# Fitting a minibinder to a YhcH/YjgK/YiaL family protein

A lone phenylalanine stood out in the binding site of our target, a YhcH/YjgK/YiaL family protein. It was the only aromatic residue there, set among strands bearing aliphatic and polar side chains, with arginines and a lysine nearby.

The target sequence: MIFGHISQPNPCRLPRAIEKALDFLRTTDFSMLKPGVVEIEGRNLFAQILDLTTKEPHENRPEVHRHYLDIQFLAWGEEKIGIAIDTGNNNISESLLEQRDIIFYHNSENESFIEMVPGSYAIFFPQDVHRPACIKNKETAIRKIVVKVALSELD

The starting minibinder, 91 residues long: LNLFSDELKDYITANGFDYSSFDPDDDESAEEAFDTAESIFKDFKASSSGSSEDKKLLKELEELVFKMEEIYAGGKSSASNMKDLLEDVFN

Every structure and outcome here was predicted by a computer model's assessment of the interface, and none was measured.

At the start, the binder's third helix lay across that phenylalanine, Phe46, and the target's Val37, Arg43 and Gln48. Its fourth helix met the target's Lys34, Pro35, Leu50 and Asp51. In each round, a script made one swap in the best design so far, and the variant was compared with that design.

## 1. Asp84→Leu

Asp84→Leu, in the binder's fourth helix, was predicted to be strongly deleterious. The aspartate had rested against the target's Lys34, an acid beside a base. With leucine, the model could not place the binder reliably, so there were no new contacts to explain the drop. The starting design stayed.

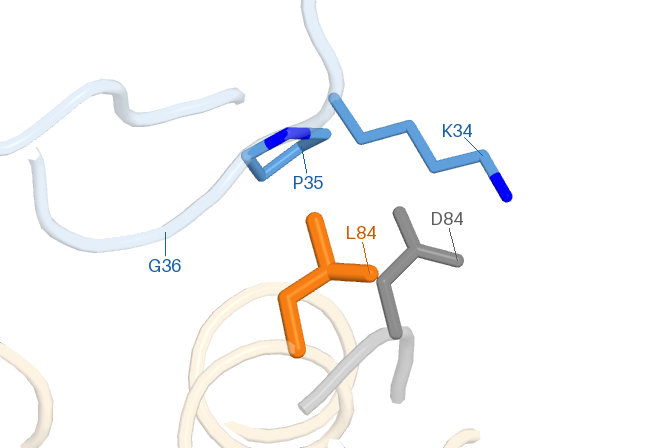
Asp84→Leu near the target's Lys34, Pro35 and Gly36, with the old side chain in gray, the new one in orange and target residues in blue. Here and below, any dashes link polar atoms that lie close in one sampled model; the discussion ignores those that don't recur across predictions.

## 2. Ser80→Ala

The prediction for Ser80→Ala was neutral. The binder's serine had only grazed the target's Asp51, and alanine made no lasting contact with the target. The hydroxyl apparently contributed little, and the swap was not kept.

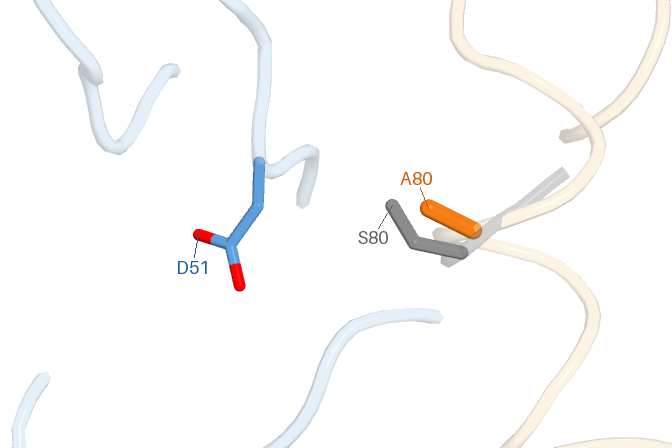
Ser80→Ala beside the target's Asp51.

## 3. Gly74→Ala

Gly74→Ala, in the third helix, made the design more likely to bind, by the model. Glycine had just brushed the target's Gln48 and Leu50, whereas alanine settled against Leu50. A methyl group suits a leucine neighbour, and alanine also favors a helix more than glycine does, so either effect may have helped. Ala74 was carried forward.

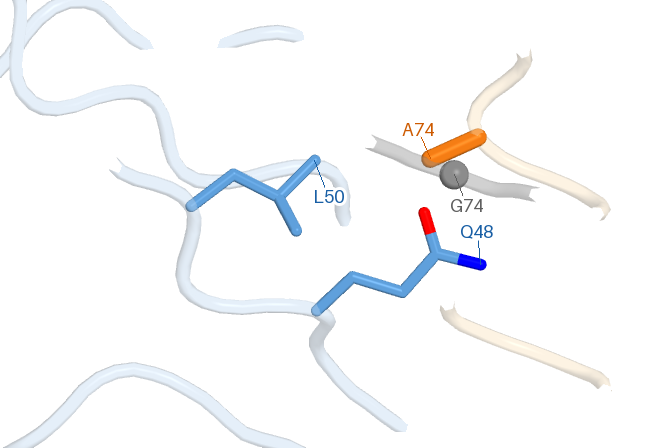
Gly74→Ala with the target's Gln48 and Leu50.

## 4. Lys67→Ala

Lys67→Ala, also in the third helix, was predicted to be deleterious. Both side chains touched the target's Val37, but with alanine the binder's Glu63 lost its salt bridge to the target's Arg43 and no longer sat near the target's Glu39. Perhaps losing the bridge outweighed any relief from separating the acids. Lysine was retained.

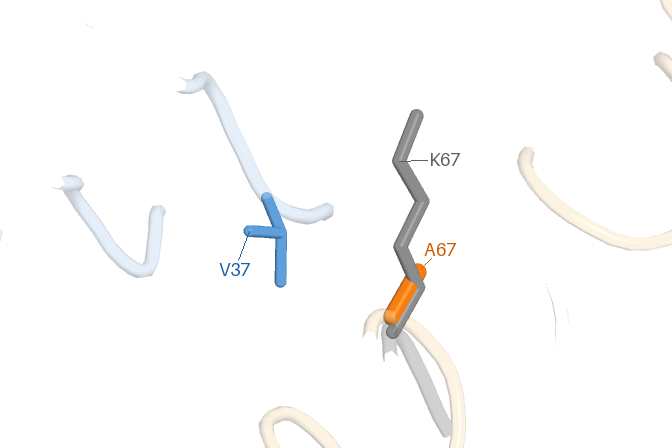
Lys67→Ala next to the target's Val37.

## 5. Glu62→Arg

With Glu62→Arg, a charge reversal in the third helix, the model rated the design less likely to bind. Glutamate had formed a salt bridge with the target's Arg43. Arginine still lay against that residue and made a backbone hydrogen bond with it, but set like charges together.

Elsewhere, the binder's Phe66 reached the target's Glu39, and its Ala73 gained a backbone hydrogen bond with the target's Arg100. These seemingly did not make up for the lost charge pair, and the swap was dropped.

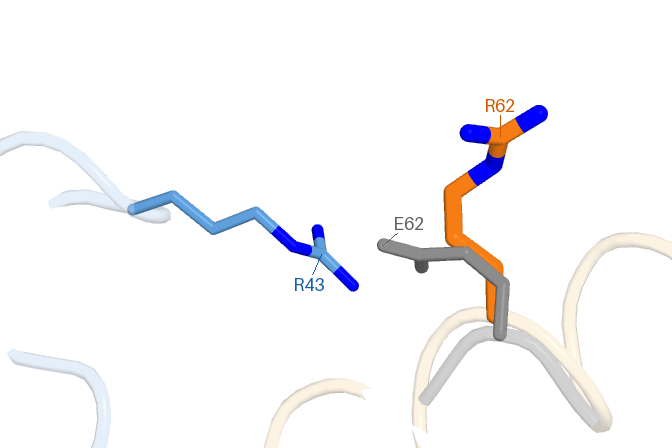
Glu62→Arg alongside the target's Arg43.

## 6. Asp84→Leu

Asp84→Leu came up again, now on the design carrying Ala74, and was again predicted to be strongly deleterious. Aspartate had leaned on the target's Lys34, while the leucine variant had no dependable placement. The alanine in the third helix had not made this swap tolerable, and Asp84 stayed.

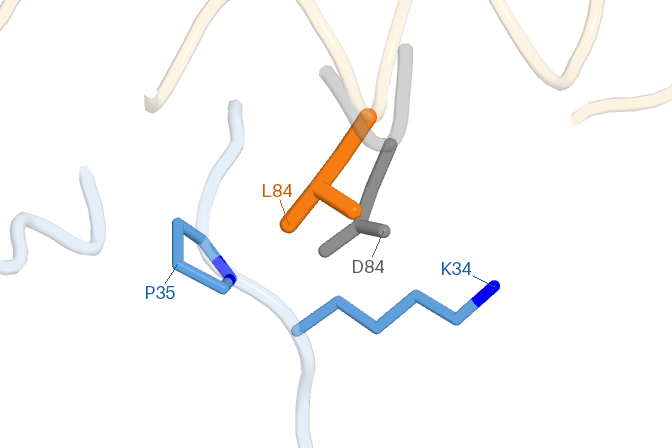
Asp84→Leu with the target's Lys34 and Pro35.

## 7. Ser77→Glu

Ser77→Glu, in the loop between the binder's third and fourth helices, was predicted to be beneficial. Serine had had no consistent partner on the target. Glutamate lay along the target's Leu52 and Thr53 and hydrogen-bonded to the backbone of Thr53. Its extra length probably let the carboxylate reach an exposed backbone NH on that strand. Glu77 joined the best design so far.

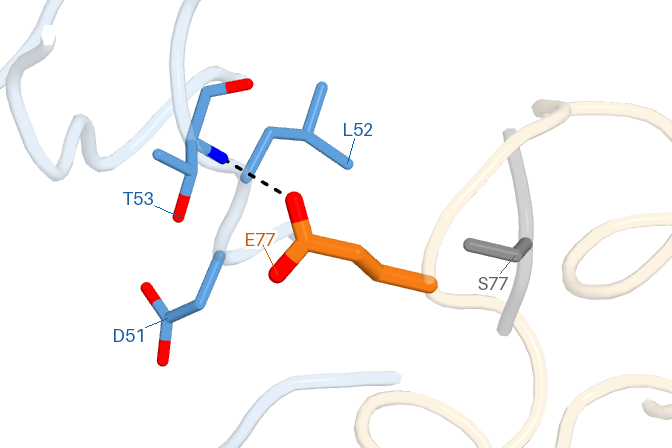
Ser77→Glu near the target's Asp51, Leu52 and Thr53.

## 8. Lys67→Tyr

Lys67→Tyr left the design far less likely to bind, by the model. Lysine had reached from the third helix to the target's Val37; with tyrosine, the arrangement of the complex became uncertain. Taken with the alanine result, this suggested a preference for a long, flexible, positive side chain, though shape and charge were not separated. The swap was discarded.

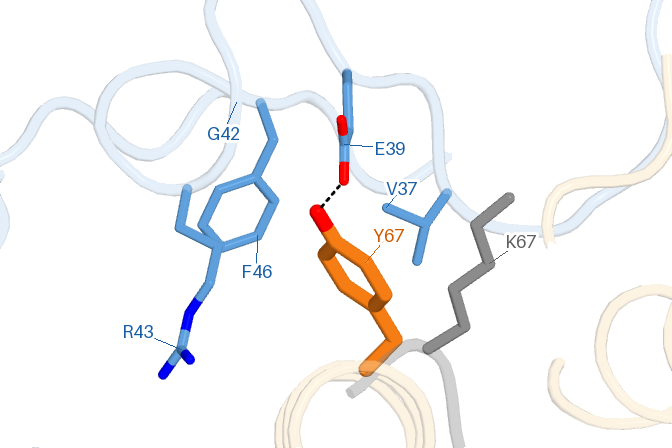
Lys67→Tyr among the target's Val37, Glu39, Gly42, Arg43 and Phe46.

## 9. Asp84→Phe

Asp84→Phe, in the fourth helix, was predicted to be beneficial. Phenylalanine kept the contact with the target's Lys34 and added one with its Pro35. Aromatic rings often sit well against proline rings and the hydrocarbon stems of lysines.

Recall that leucine had also removed the charge and added hydrophobic surface. The flat ring was therefore a likelier explanation than greasiness alone, although leucine had been tried before the binder acquired Glu77. Phe84 was kept.

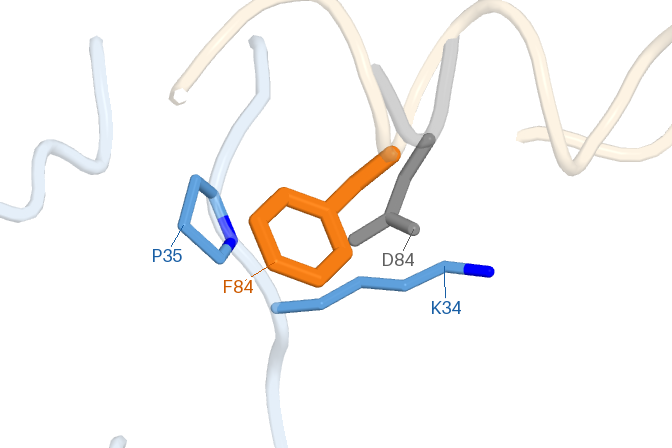
Asp84→Phe beside the target's Lys34 and Pro35.

## 10. Glu77→Lys

The model predicted the loop swap Glu77→Lys to be deleterious. Glutamate had touched the target's Leu52 and accepted a hydrogen bond from the Thr53 backbone. Lysine did neither and ended up near the target's Arg100, another positive charge.

The interface shifted too. The binder's Phe66 and Ala74 left the target's Val37 and Leu50, respectively, and its Lys76 lost a hydrogen bond to the backbone of the target's Glu59. In exchange, the binder's Glu63 paired with the target's Arg43, and its Glu69 met the target's Arg100. That was apparently a poor trade, and Glu77 stayed.

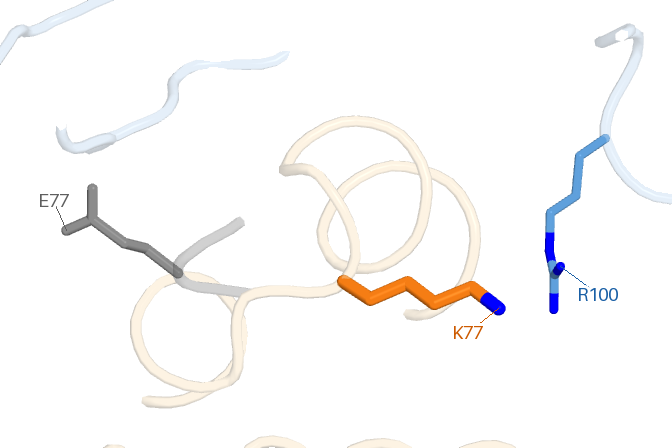
Glu77→Lys and the target's Arg100, with the old binder laid onto the new pose.

## 11. Phe66→Val

Phe66→Val, in the third helix, made binding far less likely, by the model. The binder's ring had spanned the target's Val37, Arg43 and Phe46. The valine variant could not be positioned with any certainty. Valine is short, branches near the backbone and is less comfortable in a helix, so it probably could not cover that patch. The swap was rejected.

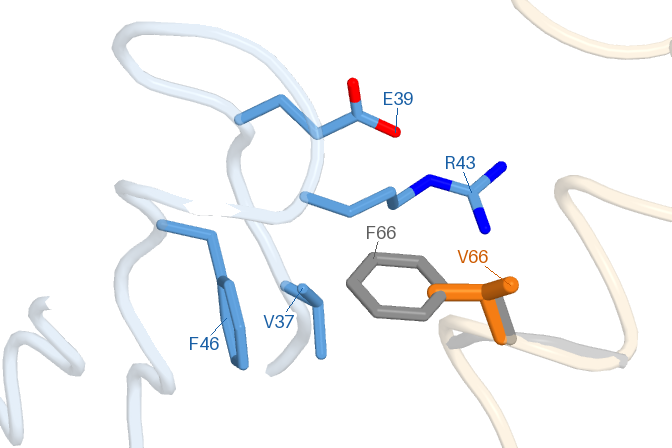
Phe66→Val, laid onto the earlier design's pose, with the target's Val37, Glu39, Arg43 and Phe46.

## 12. Phe66→Asp

At the same position, Phe66→Asp was predicted to be strongly deleterious. In place of the ring's contacts with the target's Val37, Arg43 and Phe46, the model offered no trustworthy complex. You might expect an acid to suit the arginine, but a small charged group was presumably a poor cover for the valine and phenylalanine. The best design so far was unchanged.

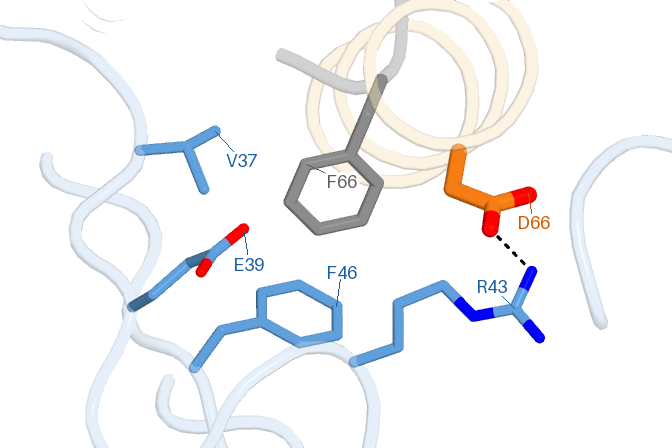
Phe66→Asp facing the target's Val37, Glu39, Arg43 and Phe46.

## 13. Glu62→Asp

Glu62→Asp, in the third helix, gave a design the model rated more likely to bind. Both acids formed a salt bridge with the target's Arg43, so the contacts did not explain the gain. Possibly the shorter side chain gave up less freedom in making the same pair. Asp62 was carried forward.

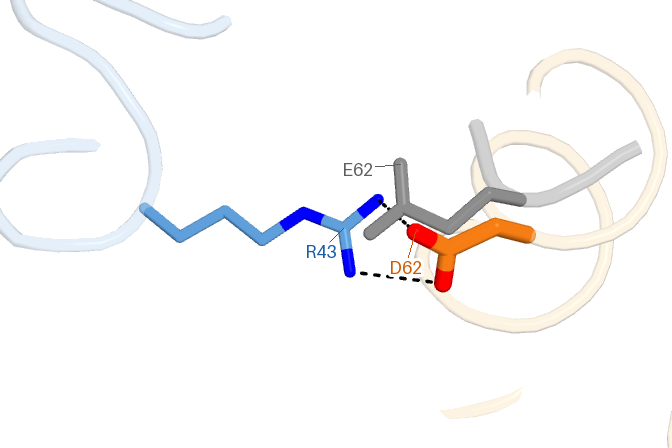
Glu62→Asp next to the target's Arg43.

## 14. Tyr72→Leu

For Tyr72→Leu, late in the third helix, the predicted effect was beneficial. Tyrosine had only skimmed the target's Arg100, while leucine nestled against it. The binder's Glu69, and Glu31 from its second helix, now formed salt bridges with that arginine, although its Ile71 lost touch with the target's Gly36. The smaller side chain may have made room for the arginine to approach those acids. Leu72 was adopted.

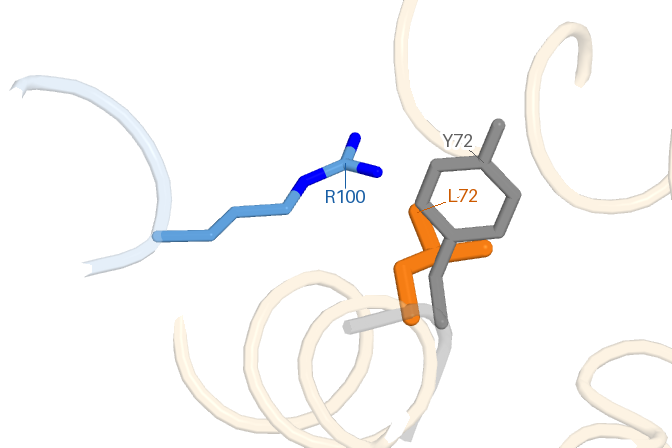
Tyr72→Leu with the target's Arg100.

## 15. Phe66→Leu

Phe66→Leu was predicted to be deleterious by a wide margin. In the best design so far, the ring lay against the target's Glu39, Arg43 and Phe46; with leucine, no convincing complex emerged. Leucine is hydrophobic and well suited to a helix, so those properties seemed insufficient without a broad aromatic face. Phenylalanine remained.

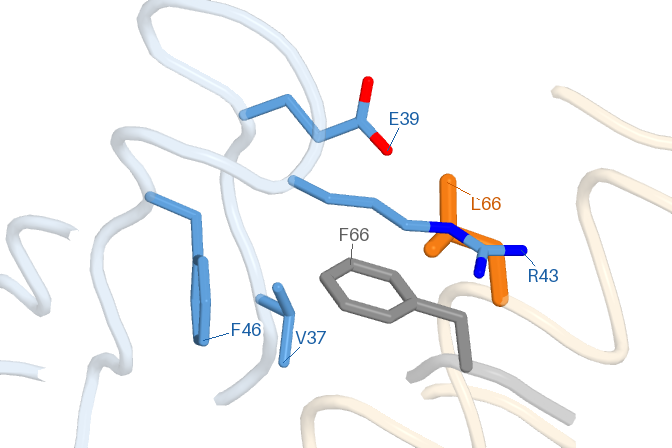
Phe66→Leu among the target's Val37, Glu39, Arg43 and Phe46.

## 16. Glu77→Val

After Glu77→Val, in the loop, the design was less likely to bind, by the model. Valine preserved the contact with the target's Leu52, but its side chain could not hydrogen-bond to the Thr53 backbone. The binder's Glu69 also lost its packing and salt bridge with the target's Arg100. Serine, lysine and valine had all lacked that backbone bond, which suggested it was glutamate's advantage. The swap was not kept.

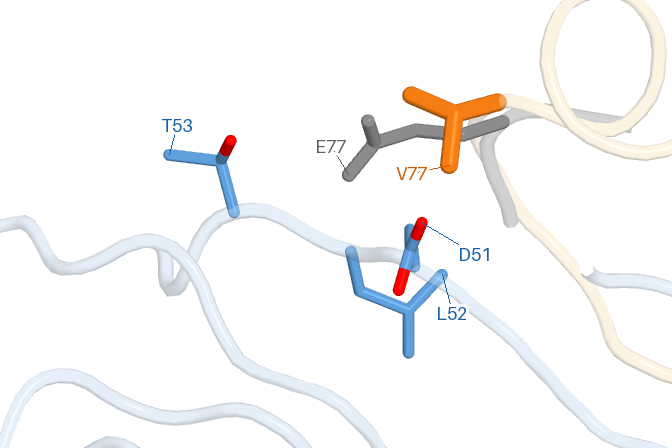
Glu77→Val beside the target's Asp51, Leu52 and Thr53.

## 17. Asn81→Tyr

The model predicted Asn81→Tyr, in the fourth helix, to be strongly deleterious. Asparagine had sat against the target's Pro35 and Leu50 and hydrogen-bonded to the backbone of its Asp51. Tyrosine kept all of that and added packing against the target's Asp51 and Leu52.

The losses came elsewhere. The binder's Glu31 and Glu63 lost their salt bridges to the target's Arg100 and Arg43, respectively, and its Glu69 no longer pressed against that Arg100. The bulky ring may have nudged the whole binder, improving local contact at the expense of distant pairs. Asn81 stayed.

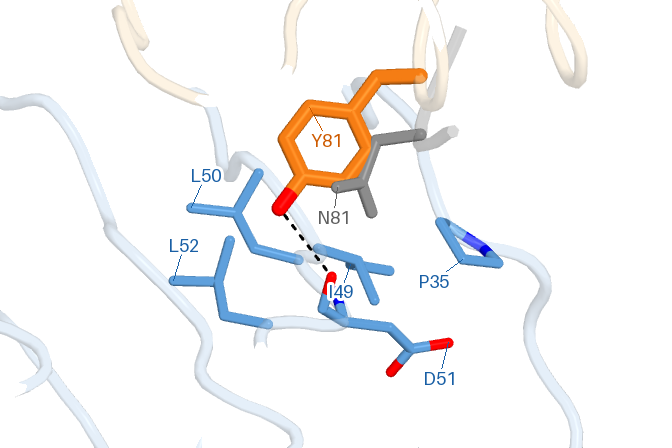
Asn81→Tyr with the target's Pro35, Ile49, Leu50, Asp51 and Leu52.

## 18. Phe66→Tyr

Phe66→Tyr was predicted to be deleterious, though less severely than the other swaps at this position. Tyrosine still met the target's Glu39 and Arg43 but lost the contact with its Phe46. Keeping a ring probably preserved much of the fit, while the added hydroxyl may have pushed it off its aromatic partner. Phenylalanine was retained.

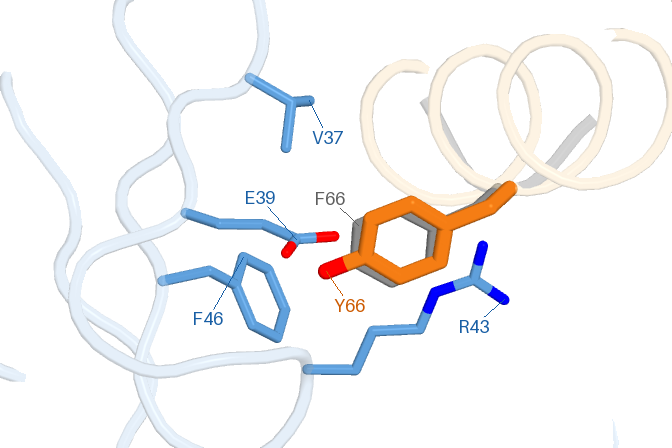
Phe66→Tyr near the target's Val37, Glu39, Arg43 and Phe46.

## What this target wanted from a binder

The best design overall came from round 14 and carried Gly74→Ala, Ser77→Glu, Asp84→Phe, Glu62→Asp and Tyr72→Leu. By the model, it was far more likely to bind than the start, and its interface was predicted with confidence.

Its sequence: LNLFSDELKDYITANGFDYSSFDPDDDESAEEAFDTAESIFKDFKASSSGSSEDKKLLKELDELVFKMEEILAAGKESASNMKFLLEDVFN

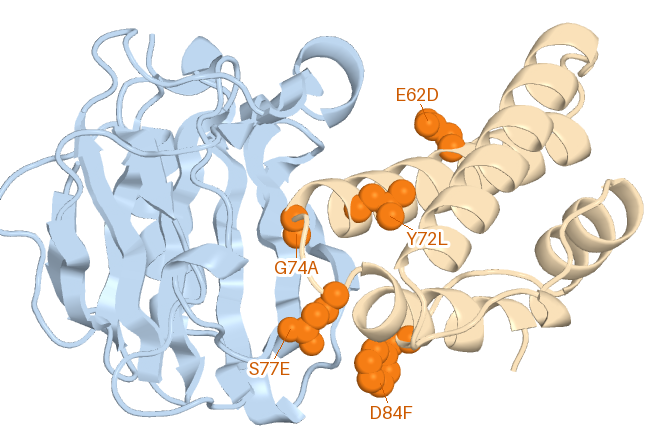
The whole final complex, with the target in pale blue, the binder in pale orange and side chains that differ from the start as orange spheres.

At the centre, the predictions favored phenylalanine at binder position 66, against the target's Phe46 and Arg43. Nearby they favored the binder's Lys67 over the target's Val37, and its Ala74 against the target's Leu50. The binder's Glu70 hydrogen-bonded to the target's Gln48, but was never varied.

Around the target's arginines, they favored acids: aspartate at binder position 62 for Arg43, and leucine at 72, which appeared to let the binder's Glu31 and Glu69 pair with Arg100. In the binder's loop and fourth helix, they favored Glu77 and Asn81 for hydrogen bonds to the target's backbone, and Phe84 against the target's Lys34 and Pro35.

The binder residues to avoid, by the model, were valine, aspartate or leucine at 66, tyrosine at 67 or 81, and leucine at 84. Smaller but clear predicted penalties came with tyrosine at 66, alanine at 67, valine at 77, and a positive charge at 62 or 77.